# Fitting a Minibinder to a CinA C-Terminal Domain

The surface covered by the binder lay where a helix met the edge of a β-sheet in the target, a CinA C-terminal domain-containing protein from Chloroflexota. It offered exposed strand backbone and a patch of nonpolar side chains bordered by glutamates.

Target sequence: MALAQAVITALAQRQWTLATAESCTGGLLGDWLTNIAGSSQVYLGGIIAYANSAKQQLLHVPASTLATVGAVSAETALAMAQGTAQALGATVGLSTTGIAGPGGGSLEKPVGLVYLGLALPNQALVEQHVWPYDRLGNKQASAQRALEWLLEQLNA

Starting sequence of the 65-residue binder: DNGSDDPNDLVVELRIDGKVVWEQNAPGDSSYVEIARHFDTPEVRRIIRKYPRSAIVELVIRPRR

The predicted pose of the binder on its target:
């Protein structure tokens, strides 16, 4: 849990709060962050938005975005990150959406395709990955990279 | 200054393994979600396809300094 501890510590030093929005990671970010004693001072909570309706209703992902580019897209990842930060009143929003597999891929969107979204006070970022693992591996890689990526921005 | 008198201007960068490989300006009042649509353009997709699947692909939306 060194990574989750480092994220909690870095957020506390900035007096920033964090909200997560998880689709393909299923709650792994929330689980890993809350394993850290004292995390409640900075981690406000998360939304598991697995269905498109949850993305729309809870995270305010535009219906047009879901209809055109789909749930697994840069637009949706960023809308989810912004949506969770707004819903929980957090400084930072961090999101995951993707195709963990073993099914659900296509030529254009292969299994392992995951978008990570990050909404910060002065910038927004999206990362795209195509992970080569099995279902659990792709979920774990996504959650691990999301926290590594956030830590990189916090330490920048 | 970075060449603009309007501090609201945005820059959109495509980074591969941390290196900026493409960029574009956007008006400072643009929606960040709408700007993220650049991932889905043929131009950006063509650039991304030149790199292995292991490459870290990042779109960054930030104020121009």
């Amino acid at each position: 849990m060194a990574l989750a501890q480092a994220v909690i510590t870095a957020l506390a030093q900035r007096q920033w709060t964090l909200a997560t929005a998880e689709s393909c990671t299923g709650g792994l970010l929330g689980d890993w962050l809350t394993n850290i004693a004292g995390s409640s001072q900075v981690y406000l909570g998360g939304i598991i938005a697995y269905a498109n309706s949850a993305k729309q209703q809870l995270l305010h992902v535009p219906a047009s975005t879901l209809a055109t580019v789909g749930a697994v897209s840069a637009e949706t990842a960023l809308a989810m990150a912004q949506g969770t930060a707004q819903a929980l009143g957090a400084t930072v929003g961090l999101s995951t959406t993707g195709i963990a597999g073993p099914g659900g891929g296509s030529l254009e969107k292969p299994v392992g395709l995951v978008y990570l979204g990050l909404a910060l006070p002065n910038q927004a970022l999206v990362e795209q990955h195509v992970w080569p693992y099995d279902r659990l591996g792709n979920k774990q890689a996504s959650a691990q990279r999301a926290l590594e990526w956030l830590l990189e921005q916090l330490n920048a | 200054d970075n060449g603009s008198d309007d501090p609201n201007d945005l820059v959109v960068e495509l980074r591969i393994d941390g290196k900026v490989v493409w960029e574009q300006n956007a008006p400072g009042d643009s929606s960040y979600v709408e700007i993220a649509r650049h991932f889905d353009t043929p131009e950006v997709r063509r650039i991304i396809r030149k790199y292995p699947r292991s490459a870290i692909v990042e779109l960054v939306i930030r104020p121009r300094r």

The binder's third strand ran along the sheet edge, with Val57, Leu59 and Ile61 forming backbone hydrogen bonds to target Gln128, Val126 and Ala124, respectively. Its first helix laid Tyr32, Val33, Ala36, Arg37 and Phe39 across the adjoining surface, which included Ala74, Glu75 and Leu78 of the target helix.

All structures were computed, and computation rather than measurement also decided whether a substitution strengthened binding, weakened it or left it unchanged. Each step was made from, and compared with, the parent sequence, meaning the best design up to that point.

## The helical face

In step 1, binder Phe39 to His was predicted to destabilize the complex. The phenyl ring had packed against target Ala74, Tyr115, Val126 and Gln128, bridging helix and sheet, whereas histidine found no lasting partner. The salt bridge from binder Arg37 to target Glu75 also disappeared. The more polar ring was probably a poor match for this largely nonpolar site.

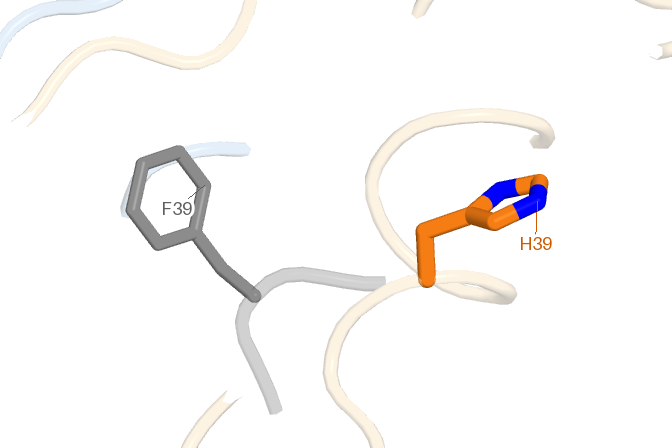
Binder Phe39 to His, with the old binder laid onto the new pose, the old side chain gray and the new one orange; target residues, blue in other close-ups, are too distant to be drawn. Each close-up shows one of several predicted models, with close polar atoms joined by dashes; the text goes by what most predictions agree on, which may be fewer bonds.

Step 2 combined Ala36 to Phe with Phe39 to Tyr in the binder, a pair predicted to be strongly deleterious. Position 36 exchanged target Ala74 for Leu78 while still touching Glu75, and Tyr39 made no steady contact. Binder Val33 also lost its packing against target Glu75 and Leu78. Added bulk may have unseated the helix, although this step could not divide the blame between the substitutions.

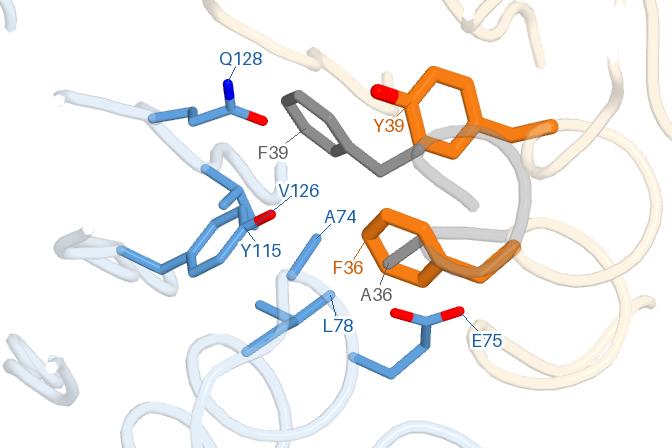
Binder Ala36 to Phe and Phe39 to Tyr, with target Ala74, Glu75, Leu78, Tyr115, Val126 and Gln128.

Arg45 to Tyr, made in the binder's second helix in step 3, was predicted to stabilize the complex. Arginine had made no persistent contact, and tyrosine only grazed target Glu108. Elsewhere, binder Ala36 traded target Glu75 for Leu78, and binder Asp40 gained a hydrogen bond to the backbone of target Ala74. The benefit may therefore have been indirect, through the seating of the first helix. Tyr45 entered the parent sequence.

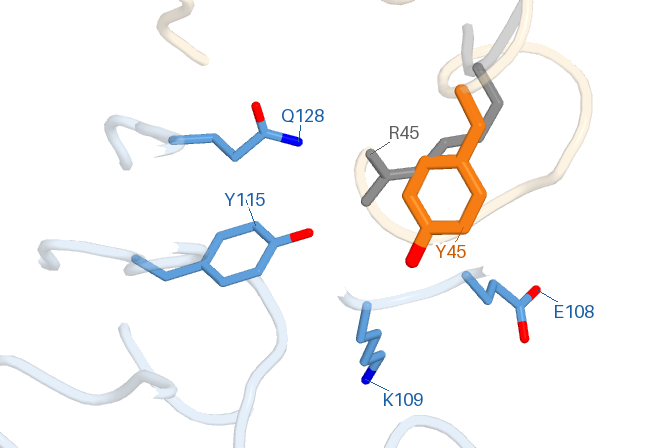
Binder Arg45 to Tyr, with target Glu108, Lys109, Tyr115 and Gln128.

## Around target Ala74

Step 4, binder Asp40 to Tyr, was predicted to destabilize the complex greatly. Aspartate had rested against target Val69, Ser73 and Ala74 and hydrogen-bonded to the backbone of Ala74 and Glu75, despite the latter's like charge. Carboxylates often suit the start of a helix, where backbone NH groups are exposed. Tyrosine kept only the packing on Ala74, while binder Phe39 lost that contact and binder Arg37 lost its salt bridge. The large ring may have crowded its neighbors.

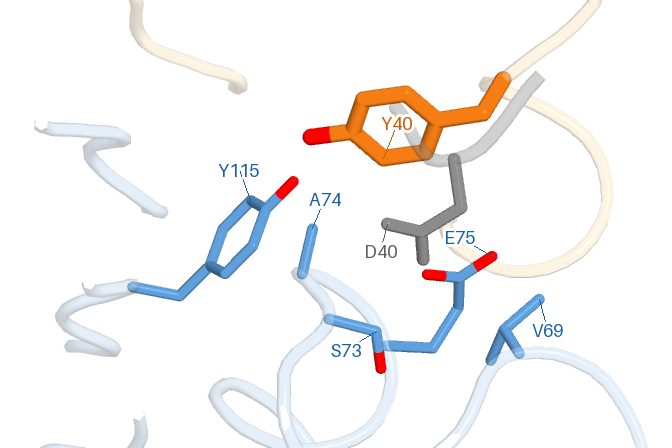
Binder Asp40 to Tyr, with target Val69, Ser73, Ala74, Glu75 and Tyr115.

In step 5, binder Ala36 to Ile was predicted to be highly deleterious. Alanine had touched target Leu78 alone, and isoleucine reached Ala74 and Glu75 as well. However, binder Tyr32 lost target Gln123, and binder Phe39 lost target Val126 and Gln128. The branched side chain seemed to act as a wedge, gaining local contacts while lifting the helix from the sheet.

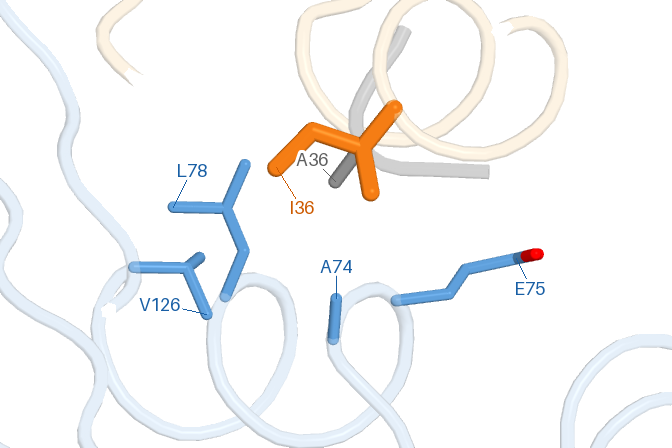
Binder Ala36 to Ile, with target Ala74, Glu75, Leu78 and Val126.

Binder Phe39 to Gln, in step 6, was predicted to destabilize the complex severely. No reliable arrangement of the two chains emerged, so the new contacts could not be read. A polar amide was presumably a poor replacement for the ring between target Ala74 and Val126.

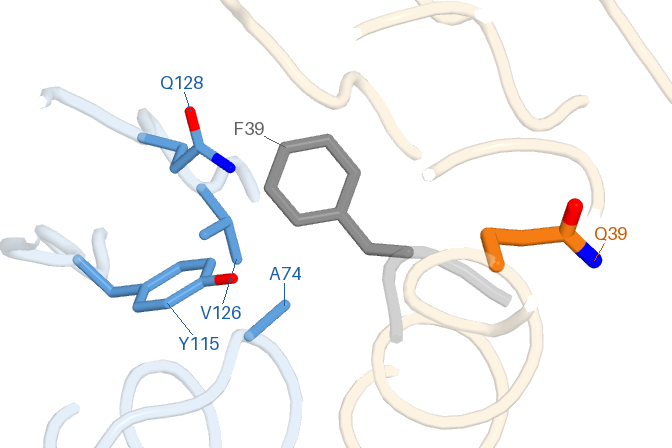
Binder Phe39 to Gln, laid onto the earlier design's pose, with target Ala74, Tyr115, Val126 and Gln128.

Step 7 changed binder Asp40 to Leu and was predicted to be neutral, so the parent sequence was retained. Leucine only brushed target Ala74 and Glu75 and could not make aspartate's hydrogen bonds, and the salt bridge from binder Arg37 was lost. Relief of the repulsion with Glu75 may have offset these losses. Since tyrosine had forfeited the same polar bonds, its penalty more likely arose from size or shape.

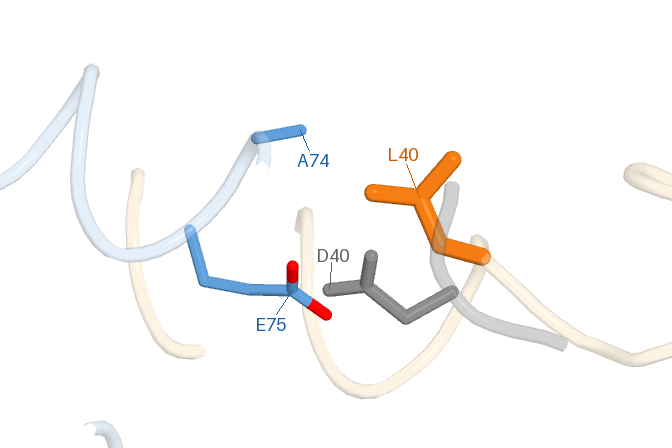
Binder Asp40 to Leu, with the old binder laid onto the new pose, beside target Ala74 and Glu75.

For binder Ala36 to Phe alone, in step 8, a large destabilization was predicted. The ring extended beyond target Leu78 to Ala74, Glu75 and Val126, but binder Tyr32, Val33 and Arg37 each gave up some packing. As with isoleucine, contacts at one position apparently came at the expense of the surrounding helix.

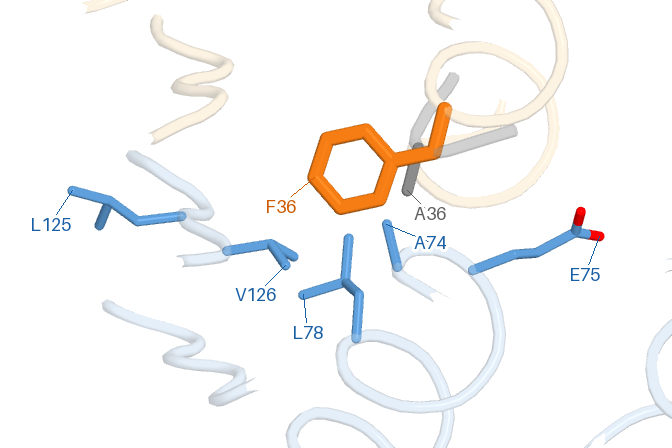
Binder Ala36 to Phe, with target Ala74, Glu75, Leu78, Leu125 and Val126.

Step 9, binder Ala36 to Met, was predicted to be strongly deleterious. The binder could no longer be placed on the target with confidence. Even a flexible, unbranched side chain seemed too large for the space that alanine's methyl group had occupied beside target Leu78.

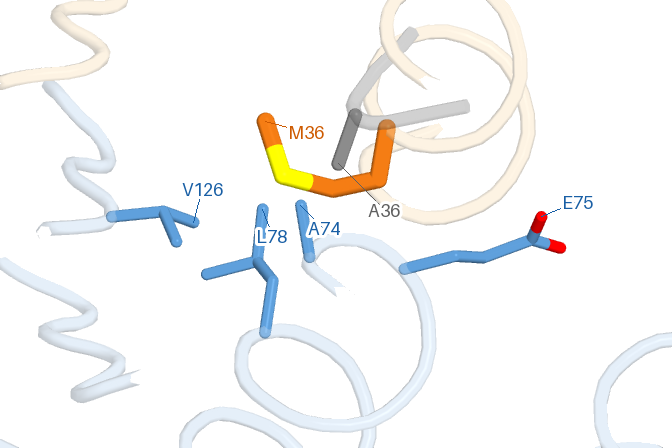
Binder Ala36 to Met, laid onto the earlier design's pose, with target Ala74, Glu75, Leu78 and Val126.

In step 10, binder Ala36 to His was predicted to destabilize the complex sharply. The modelled docking was again too uncertain to interpret. Branched, aromatic, flexible and polar replacements had all fared badly, which pointed to size as their shared defect.

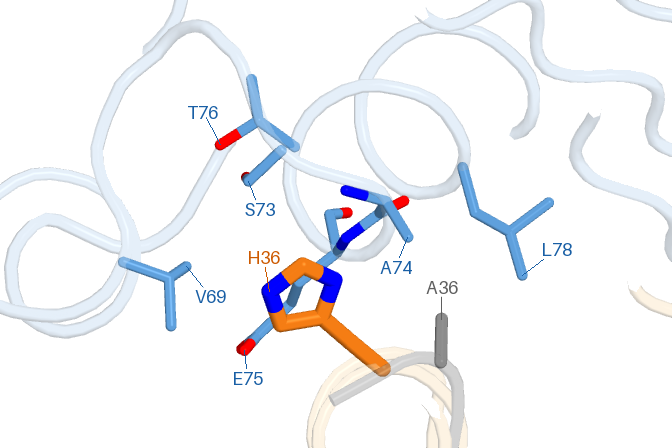
Binder Ala36 to His, laid onto the earlier design's pose, with target Ser73, Ala74, Glu75 and Leu78 among the residues drawn.

## The sheet edge and the adjoining patch

Binder Phe39 to Gly, the substitution of step 11, was predicted to be severely deleterious. No well-defined complex was obtained. Glycine left no side chain to cover target Ala74 and Val126, and its flexibility may also have weakened the binder's helix.

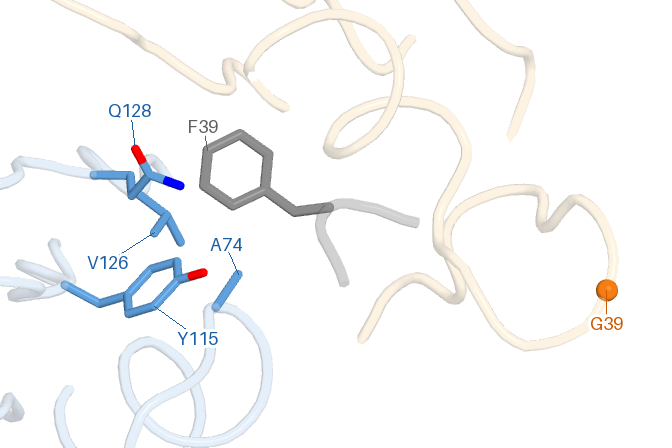
Binder Phe39 to Gly, laid onto the earlier design's pose, with target Ala74, Tyr115, Val126 and Gln128.

In step 12, binder Phe39 to Ile was predicted to be neutral and was not carried forward. Isoleucine lightly touched the residues that the ring had covered. Binder Asp40 meanwhile exchanged its hydrogen bond to target Ala74 for bonds to Tyr115 and Gln128. Nonpolar character thus appeared to matter more than aromaticity at position 39.

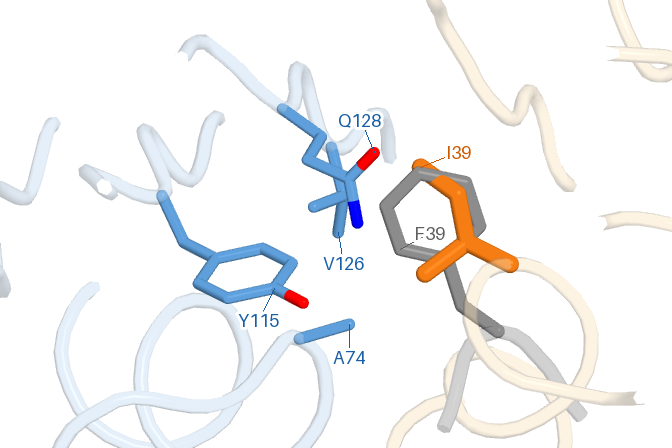
Binder Phe39 to Ile, with target Ala74, Tyr115, Val126 and Gln128.

Step 13 paired Phe39 to Met with Glu58 to Gln in the binder, and together they were predicted to be beneficial. Methionine preserved the packing against target Ala74, Val126 and Gln128, though not Tyr115. On the binder's strand, Glu58 had hydrogen-bonded to target Trp149 but lain near the negative charge of target Glu127. Uncharged glutamine bonded to Glu127 instead. Replacing a repulsion with a hydrogen bond was a plausible source of the gain, but neither substitution was tested alone. Both joined the parent sequence.

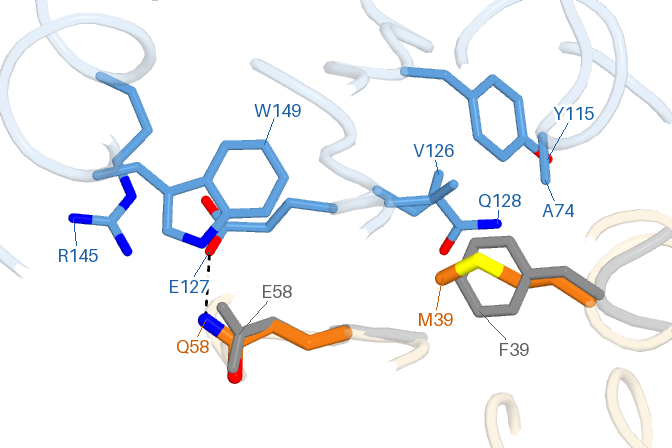
Binder Phe39 to Met and Glu58 to Gln, with target Ala74, Tyr115, Val126, Glu127, Gln128, Arg145 and Trp149.

Step 14 paired Val57 to Leu with Ile61 to Gln in the binder, and was predicted to destabilize the complex greatly. The original residues had made backbone bonds to target Gln128 and Ala124, whereas the variant had no trustworthy bound position. Valine and isoleucine are β-branched and favor extended backbone, so their removal may have loosened the pairing strand. Either substitution could have been responsible.

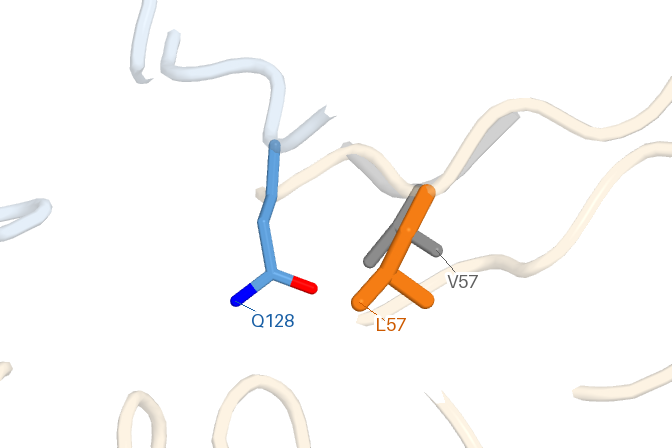
Binder Val57 to Leu, with target Gln128.

Binder Met39 to Tyr, in step 15, was predicted to be deleterious. Where methionine had packed against target Ala74, Val126 and Gln128, tyrosine merely skimmed Ala74. Because phenylalanine had fitted here, the added length and polarity of the hydroxyl group were the likely obstacles.

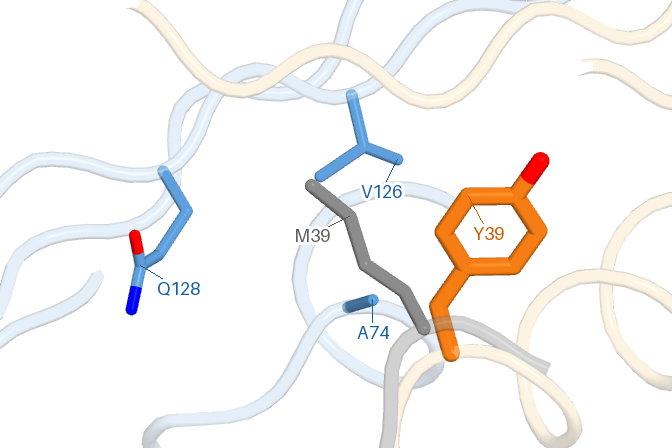
Binder Met39 to Tyr, with target Ala74, Val126 and Gln128.

## Along the binder's first helix

In step 16, binder Ile35 to Leu was predicted to stabilize the complex, and it was carried forward. Neither residue made steady contact with the target, and binder Ile61 lost its packing on target Ala124, so the contacts did not explain the gain. Leucine's greater preference for helices may have helped the binder hold its shape.

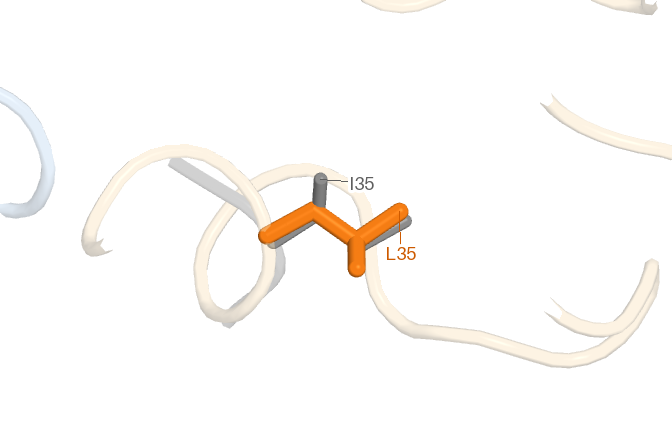
Binder Ile35 to Leu, with no target residue near enough to be drawn.

Step 17, binder Arg37 to Trp, was predicted to destabilize the complex. Tryptophan still lay against target Glu75 but could not form arginine's salt bridge. Binder Asp40 now sat close to that like charge, and binder Ala36 and Met39 lost some packing. The positive charge had probably helped to balance the neighboring carboxylates.

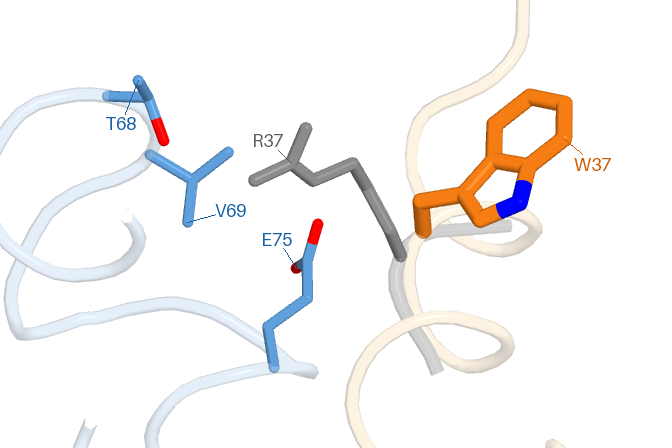
Binder Arg37 to Trp, with target Thr68, Val69 and Glu75.

## The interface as a whole

The best design was that of step 16, which carried Ile35 to Leu, Phe39 to Met, Arg45 to Tyr and Glu58 to Gln. It was predicted to form a far more stable complex than the starting design, and its interface was modelled with confidence.

Final sequence: DNGSDDPNDLVVELRIDGKVVWEQNAPGDSSYVELARHMDTPEVYRIIRKYPRSAIVQLVIRPRR

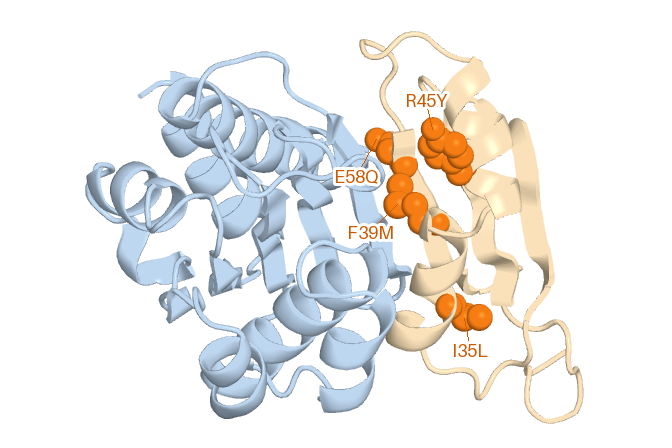
The whole final complex, with the target pale blue, the binder pale orange and the side chains that differ from the start as orange spheres.

The predictions favored a binder that paired a strand with the target's sheet edge and seated a helix closely beside it. On the strand, binder positions 57, 59 and 61 supplied the backbone bonds, and β-branched Val57 and Ile61 were best not replaced together. Uncharged Gln58, favored in combination with Met39, faced target Glu127.

On the helix, binder Tyr32 and Val33 provided packing, although neither was varied. The predictions favored small Ala36 against target Leu78, positive Arg37 beside target Glu75, and a nonpolar Met, Phe or Ile at position 39 over target Ala74 and Val126. Binder position 40 accepted Asp or Leu, while Leu35 and Tyr45 helped with little or no direct contact. The binder features to avoid were anything larger than alanine at 36, tryptophan at 37, glycine or a polar group at 39, and tyrosine at 40.